The target was the MIF4G domain of Arabidopsis thaliana UPF2 (regulator of nonsense transcripts): TAVIKKLKQINEEQREGLMDDLRGVNLSKFVSEAVTAICEAKLKSSDIQAAVQICSLLHQRYKEFSASLTQGLLKVFFPGKSAEDLEADKNSKAMKKRSTLKLLLELYYVGVIEDSNIFINIIKDLTSVEQLKDRDTTQTNLTLLTSFARQGRIFLGLPISGQDEDFFKGLDVTADQKKSFKKAFNTYYDALADLLQSEHKLLL

The starting design was an 83-residue minibinder: SRRARRFFRRLKELLGKFREKNPELYELMISYIDSVEEGFESTLDIEQLKRLYKTLILFLDPEEQEEIRRLYEEVIEEVEENQ

Predicted complex (target, then binder):
């Protein structure tokens, strides 16, 4: 149980010690508690690789870990009617979404998460034109889409350099999935361009 | 590409005049540019670059429009030469 408390505070400096602690315990009866701790962790960008290595270790040791972790992380984008959502401010929620998207992508790239469909569901939510009504939401969503375009090149059908080709060969992103990502982005940008043209007419 | 980066950077600089008088619109335009720029070589065909150009040029004065048009044409030329 002490190691589960440490999972709430994953950072690069303590990664090796935490990995050693995790190798020395049997968490088979506490997988859900470990998942919850990881989902609650406030990860800086510099801590993402530590989180990926810890999640990889837990995935290798506990069969249900990946599915439970994926469900927990997706709640950041698809929360239920939880009272916890009422207490978080907008900046904290946006920061959590950014770190969670990066973690999900990295976990997918190393094989801990095998289901690429979670990403199209996230992107379709972020590209909903109904969310253009709120400027704070639009700003957050554009930042997330920018991050996805940067870090998720394979989902968008872009050439991968020869040096990284073997790494991405094992990822199964279909042509239909790539088309869906492009369509979601393009539909959203078309609506945003229309919005901006309307804003310009109001200035005249 | 270097031409594309120059186009997007200069466009953002010229739109800076909206930073104080209409900061919400400014931030939206900048975020739109940043998002399209990141995806220009990743997700988007040339058509989103064209739409961005035609949309945002409306916010510029005639001299600024001419400057941005020249940069835009250099990006289009580069894309056609590499295809």
């Amino acid at each position: 149980t002490a190691v589960i408390k440490k999972l709430k505070q994953i950072n690069e400096e303590q990664r090796e010690g935490l990995m050693d602690d995790l190798r020395g315990v049997n968490l088979s009866k506490f997988v859900s508690e470990a998942v919850t701790a990881i989902c609650e962790a406030k990860l800086k960008s510099s801590d993402i690789q530590a989180a990926v290595q810890i999640c990889s270790l837990l995935h290798q040791r506990y069969k249900e870990f990946s599915a439970s972790l994926t469900q927990g992380l997706l709640k950041v984008f698809f929360p239920g009617k939880s009272a916890e959502d009422l207490e978080a401010d907008k900046n904290s929620k946006a920061m959590k979404k950014r770190s969670t998207l990066k973690l999900l992508l990295e976990l997918y790239y190393v094989g801990v998460i095998e289901d690429s469909n979670i990403f199209i569901n996230i992107i379709k939510d972020l590209t909903s034109v109904e969310q253009l009504k709120d400027r704070d939401t639009t700003q957050t969503n554009l930042t997330l889409l920018t991050s996805f375009a940067r870090q998720g090149r394979i989902f968008l059908g872009l050439p991968i350099s020869g040096q990284d080709e073997d790494f991405f060969k094992g990822l199964d992103v279909t042509a239909d999935q790539k088309k869906s990502f492009k369509k979601a982005f393009n539909t959203y940008y078309d609506a945003l361009a229309d919005l901006l043209q309307s804003e310009h007419k109001l200035l005249l | 590409s270097r031409r594309a980066r120059r186009f997007f950077r200069r466009l953002k600089e010229l739109l800076g005049k909206f930073r104080e008088k209409n900061p919400e619109l400014y931030e939206l335009m900048i975020s739109y540019i940043d998002s399209v720029e990141e995806g220009f070589e990743s997700t988007l065909d040339i058509e989103q670059l064209k739409r961005l150009y035609k949309t945002l040029i409306l916010f510029l004065d005639p001299e600024e429009q001419e400057e941005i048009r020249r940069l835009y044409e250099e990006v289009i030329e580069e894309v056609e030469e590499n295809q």

The site was mostly helical. The binder's second helix lay across the target from Arg135 to Arg150 and also met Tyr189, Leu192 and Leu196, while its third helix followed the target from Asn186 to Leu203. Throughout, residues numbered above 83 are the target's, and the rest are the binder's. Every structure and binding outcome described here was computed, and none was measured.

The first mutant was E24S/E27N/S35A, all in helix 2. Glu24 and Glu27 had only grazed the target's Arg135 and Gln139, whereas Ser35 had hydrogen-bonded to Tyr189. Predicted binding improved, and this became the working design. Ser24 formed a hydrogen bond to Arg135, and Ala35 rested on Tyr189 without one. A methyl group may suit that ring, but no single mutation could be credited.

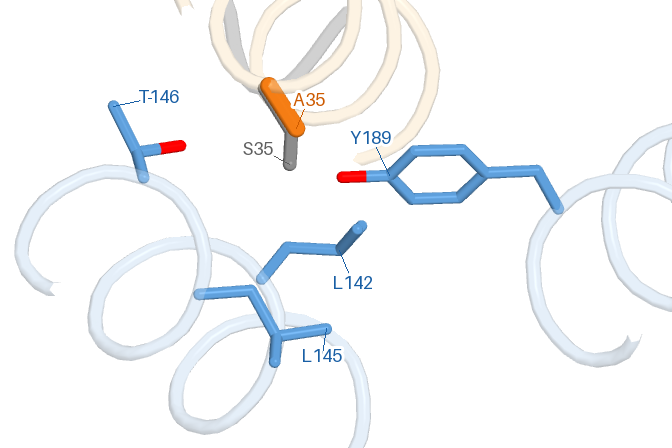
S35A beside target Leu142, Thr146 and Tyr189, with the old side chain gray, the new one orange and target residues blue. Dashes in these pictures mark polar contacts in a single prediction; the text counts only contacts that most of the models share.

M29L replaced a helix 2 methionine that brushed the target's Leu196. Predicted binding was unchanged, so methionine stayed. Leu29 packed against Leu196, but the binder's Leu28 lost its hold on Leu192 and Leu196, suggesting that one hydrophobic contact had been traded for another.

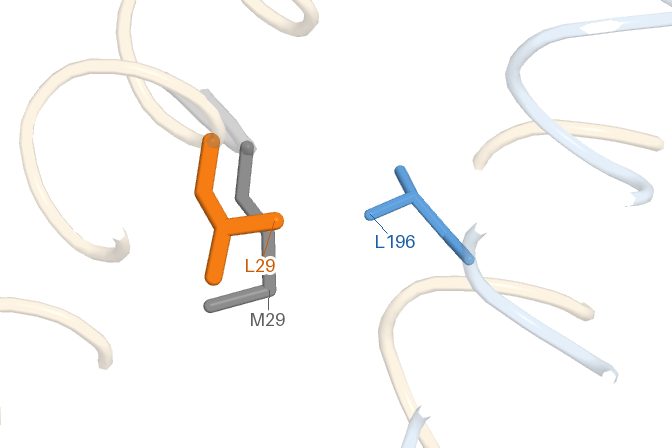
M29L beside target Leu196.

D34L changed a helix 2 aspartate at the edge of the target's Thr146. It made no appreciable difference to predicted binding and was dropped. Leucine hardly reached Thr146 either, so it probably had little surface to bury.

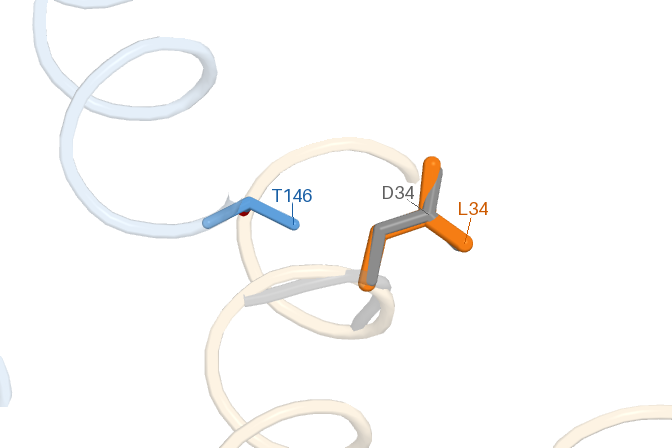
D34L beside target Thr146.

S24Q lengthened the serine that hydrogen-bonded to the target's Arg135. This improved predicted binding, and Gln24 joined the working design. The bond to Arg135 now involved backbone, and farther along the binder, Ser42 bonded to the backbone of Ala149, Thr43 met Leu156 and Glu47 bonded to Asn186. The gain may have reflected a shift in how the whole binder sat.

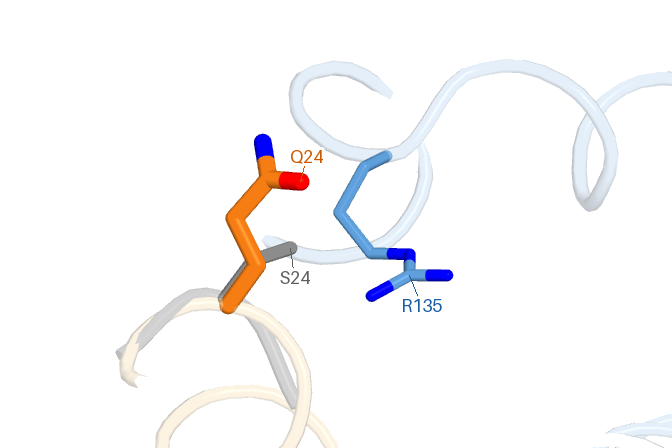
S24Q beside target Arg135.

In helix 3, T55E replaced a threonine that nestled among the target's Ala193, Leu196 and Gln197 and hydrogen-bonded to the last. Predicted binding was greatly reduced, and threonine was retained. Glu55 kept only the contact with Ala193. A long, charged side chain was probably a poor match for this close, partly nonpolar patch.

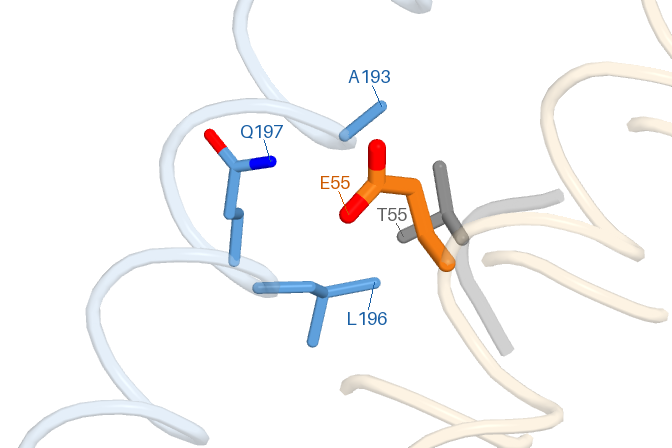
T55E with target Ala193, Leu196 and Gln197.

S42Q altered the serine near the end of helix 2 that bonded to the target backbone at Ala149. The mutant was rejected, with predicted binding sharply reduced. Gln42 instead bonded to Arg153 and lay against Leu158, while the binder's Thr43 moved from Leu156 to Leu158. The extra length may have displaced this end of the helix.

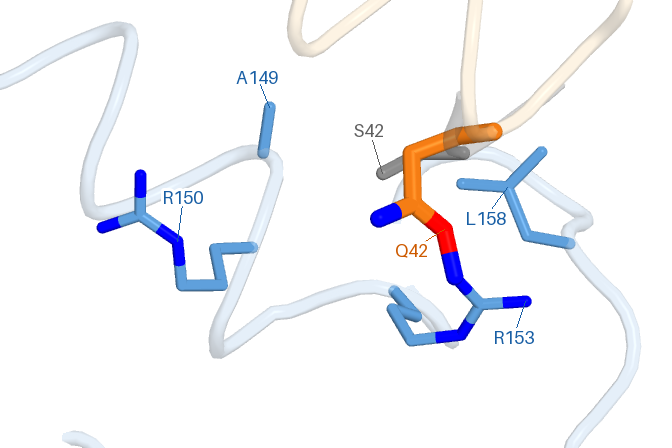
S42Q with target Ala149, Arg153 and Leu158.

G39Y put a ring on a helix 2 glycine that had scarcely reached the target's Ala149. Predicted binding improved slightly, and the working design took up Tyr39. It packed against Leu156, Phe185, Asn186 and Tyr189 and hydrogen-bonded to Asn186. Filling this largely hydrophobic space likely helped, perhaps offset by the lost links from binder Asp45 to Lys182 and from Glu47 to Asn186.

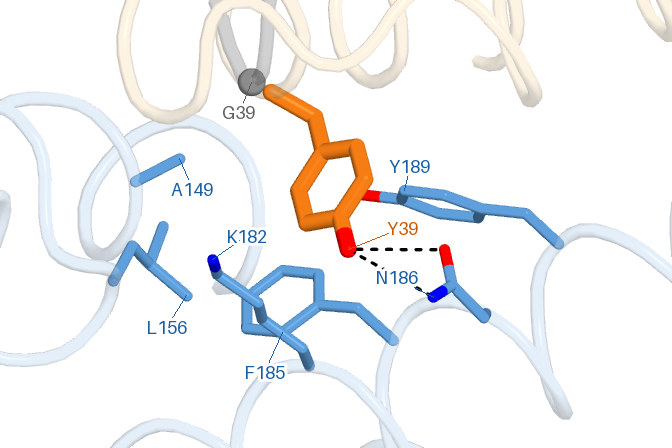
G39Y with target Leu156, Phe185, Asn186 and Tyr189.

A35S/S42A/Q48E spanned helices 2 and 3. Ala35 had touched the target's Tyr189, Ser42 had bonded to Ala149, and Gln48 had lain on Asn186 and Tyr189 while bonding to Asp190. Predicted binding held level, and none of the mutations was kept. Ser35 regained hydrogen bonding to Tyr189, Ala42 met Arg153 and Leu156, and Glu48 bonded to Asn186 instead. These exchanges may have been individually minor or may have cancelled.

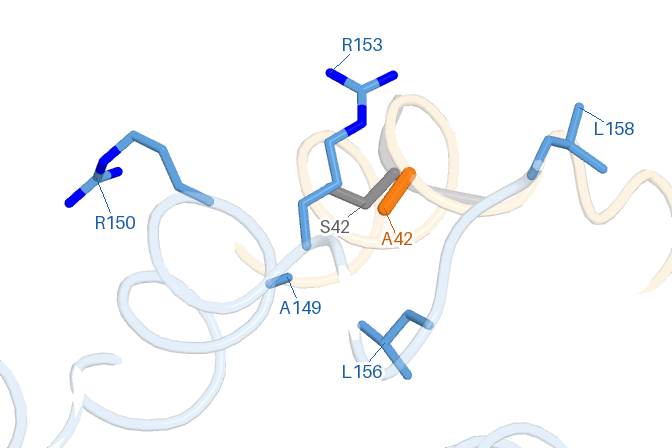
S42A with target Ala149, Arg153 and Leu156.

Q24S restored serine where glutamine by now only skimmed the target's Arg135. With predicted binding unchanged, Gln24 remained. Ser24 hydrogen-bonded to Arg135 to no evident benefit, so glutamine's earlier advantage seemed to depend on the surrounding design.

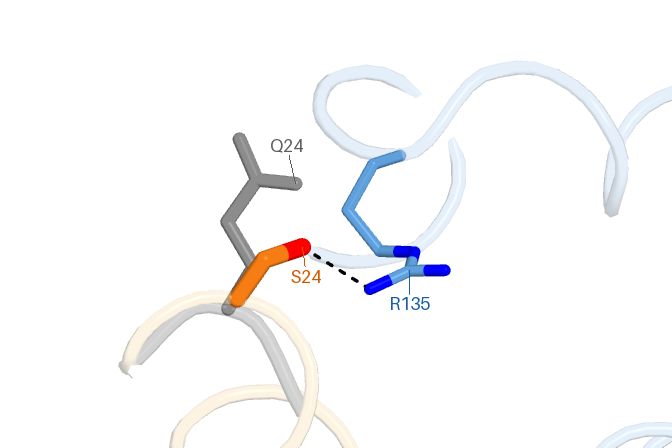
Q24S beside target Arg135.

L28T/S31P/R51H again involved both helices. Leu28 had packed against the target's Arg135, Leu192 and Leu196, Ser31 had bonded to Gln139 and touched Leu142, and Arg51 had formed a salt bridge with Asp190. Predicted binding was about the same, and the working design stood. Thr28 bonded to Arg135, Pro31 lay on Leu142, and His51 bonded to Asp190. These substitutes may have compensated, though the contacts did not explain why a proline was tolerated within a helix.

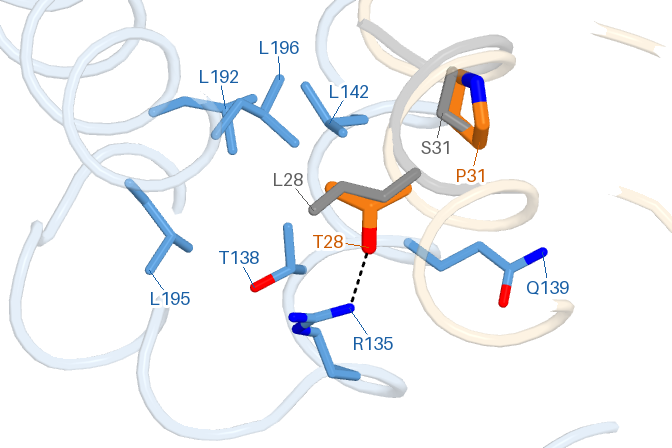
L28T/S31P with target Arg135, Gln139, Leu142, Leu192 and Leu196.

S42A, now alone, removed the hydroxyl from the serine bonded to the target's Ala149 backbone. This left predicted binding unchanged, and serine was kept. Ala42 fitted against Ala149, Arg153 and Leu156, and its backbone bonded to that of Leu158. Considering the glutamine result, small size appeared to matter more here than the hydroxyl.

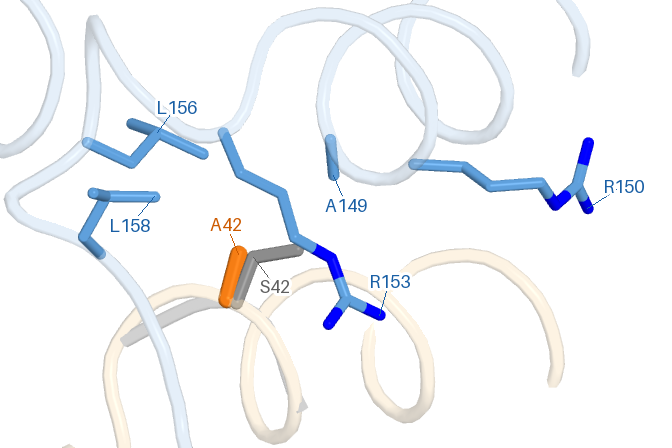
S42A with target Ala149, Arg153, Leu156 and Leu158.

N27E/Y39A/T43G changed three helix 2 residues: Asn27 at the fringe of the target's Gln139, Tyr39 among Leu156, Phe185, Asn186 and Tyr189, and Thr43 on Leu156. A large reduction in predicted binding ruled it out. Glu27 remained peripheral, and Ala39 and Gly43 made almost no contact. Lost packing around Leu156 was a plausible cause, although this mutant could not apportion the blame.

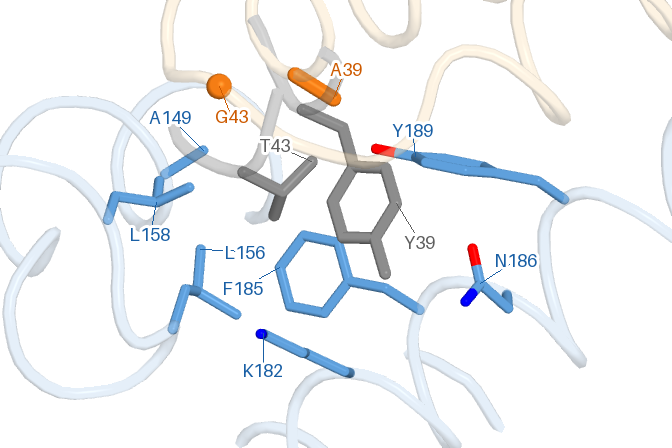
Y39A/T43G with target Leu156, Phe185, Asn186 and Tyr189.

T43G by itself removed the side chain that lay on the target's Leu156 at the end of helix 2. Predicted binding was again greatly reduced, and the mutation was discarded. Gly43 only grazed Pro159, and the binder's Tyr39 also lost Leu156. Glycine probably both removed packing and loosened the helix end, which could have sufficed to explain the preceding result.

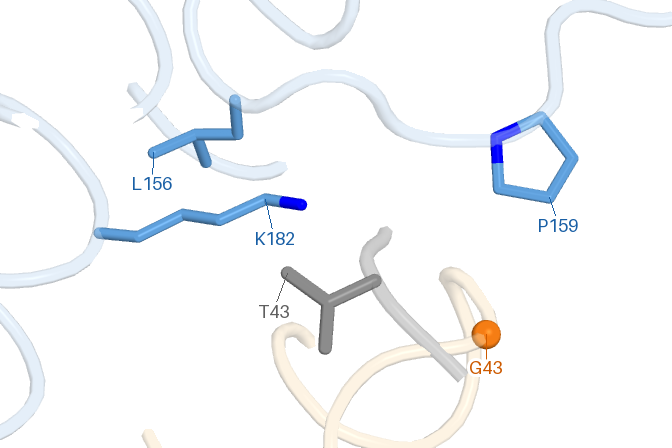
T43G with target Leu156, Pro159 and Lys182.

N22W/Y39W/S42W placed tryptophans at a loop asparagine just reaching the target's Leu203, the tyrosine bonded to Asn186 and the serine bonded to Ala149. Predicted binding fell steeply, so none was adopted. Trp22 packed against Leu203, Trp39 kept much of tyrosine's packing without its hydrogen bond, and Trp42 spread over Ala149, Arg150, Arg153 and Leu158. Bulk at position 42 was a reasonable suspect, given S42Q, but was not isolated here.

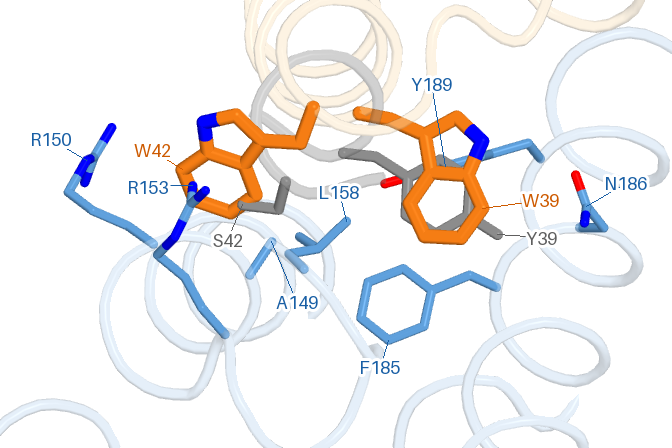
Y39W/S42W with target Ala149, Arg153, Phe185 and Tyr189.

T43Q exchanged the threonine on the target's Leu156 for a longer polar residue. Predicted binding was reduced, and Thr43 stayed. Gln43 reached Leu158 and Lys182 instead, and the binder's Ser42 lost its bond to Ala149. Both glutamine and glycine had given up Leu156, suggesting that threonine's compact, branched shape suited that leucine.

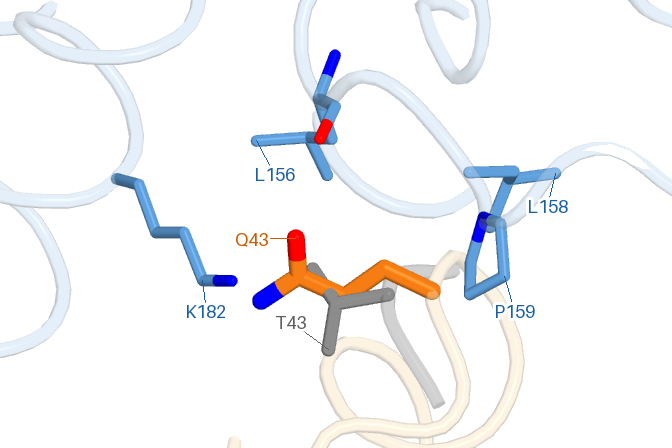
T43Q with target Leu156, Leu158 and Lys182.

S31G stripped the helix 2 side chain that bonded to the target's Gln139 and touched Leu142. No clear change in predicted binding followed, and it was not carried forward. Gly31 had only marginal contact with Leu142. As the proline mutant had hinted, the bond to Gln139 seemed dispensable.

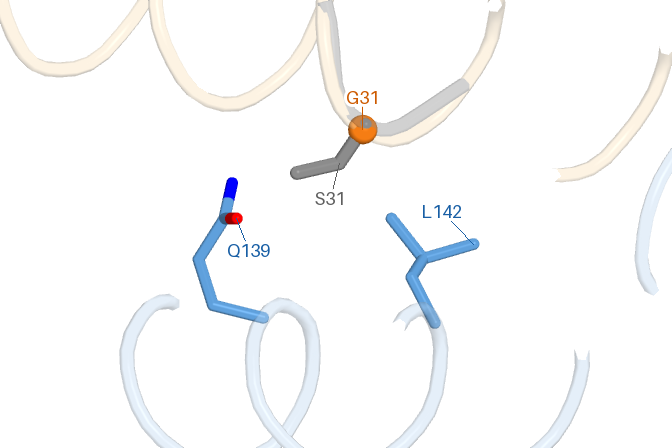
S31G with target Gln139 and Leu142.

F59Q replaced a helix 3 ring that rested on the target's His200 and Leu203. Predicted binding was unchanged, leaving Phe59 in place. Gln59 touched and hydrogen-bonded to His200, while the binder's Asn22 and Leu25 took over Leu203, possibly making up for the ring.

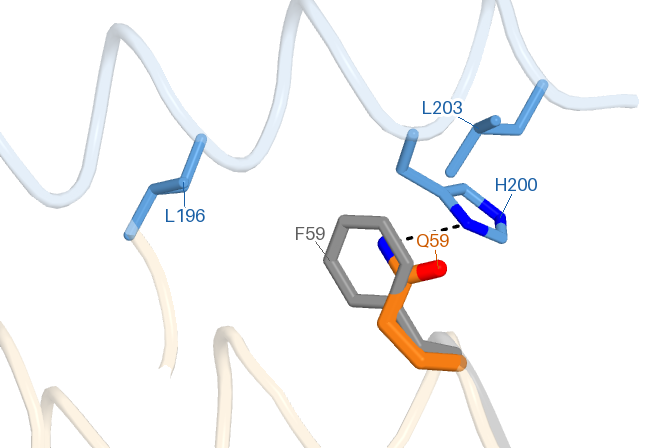
F59Q with target Leu196, His200 and Leu203.

E38Y changed a helix 2 glutamate that lay across the target's Thr146, Ala149 and Arg150 and formed a salt bridge with that arginine. It reduced predicted binding greatly and was rejected. Tyr38 bonded to Arg153 and the Ala149 backbone, but the salt bridge and the Thr146 contact disappeared, and the binder's Tyr39 left Leu156. Other mutants had lost that salt bridge without penalty, so disruption by the bulky ring was a likelier cause than charge alone.

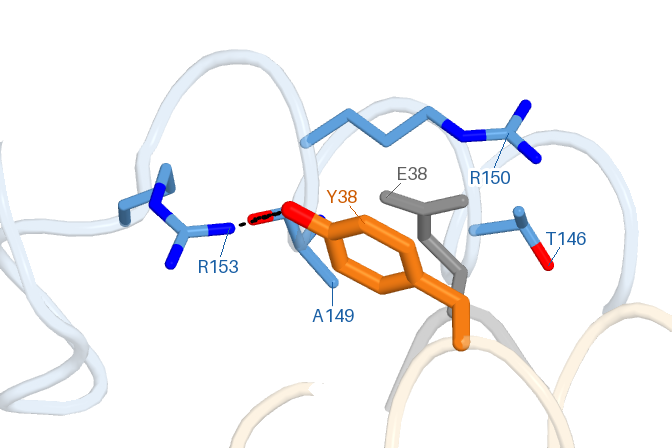
E38Y with target Thr146, Ala149, Arg150 and Arg153.

The best design overall carried E24Q/E27N/S35A/G39Y, with a confidently modelled interface and predicted binding greatly improved over the start: SRRARRFFRRLKELLGKFREKNPQLYNLMISYIDAVEEYFESTLDIEQLKRLYKTLILFLDPEEQEEIRRLYEEVIEEVEENQ

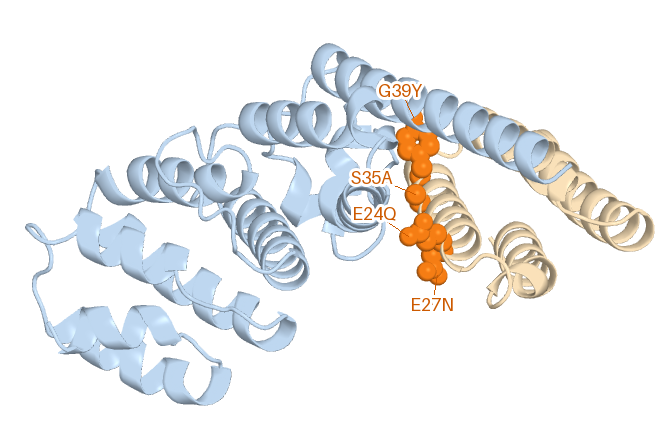
The final complex, with the target pale blue, the binder pale orange and side chains that differ from the start as orange spheres.

For this target, the predictions favored a close fit between the end of binder helix 2 and the surface around Ala149, Leu156, Phe185 and Tyr189. That meant glutamate at position 38, tyrosine at 39 for a modest gain, a small serine or alanine at 42, and threonine at 43. On helix 3, they favored the compact, uncharged Thr55 against the target's Ala193, Leu196 and Gln197. Gln24, Asn27 and Ala35 accompanied improvements, though none was shown to be essential, and binder positions 29, 31, 34 and 59 tolerated the substitutions tried. The predictions argued against long or bulky side chains at 42, glycine or glutamine at 43, tyrosine at 38 and glutamate at 55, even where these offered new contacts.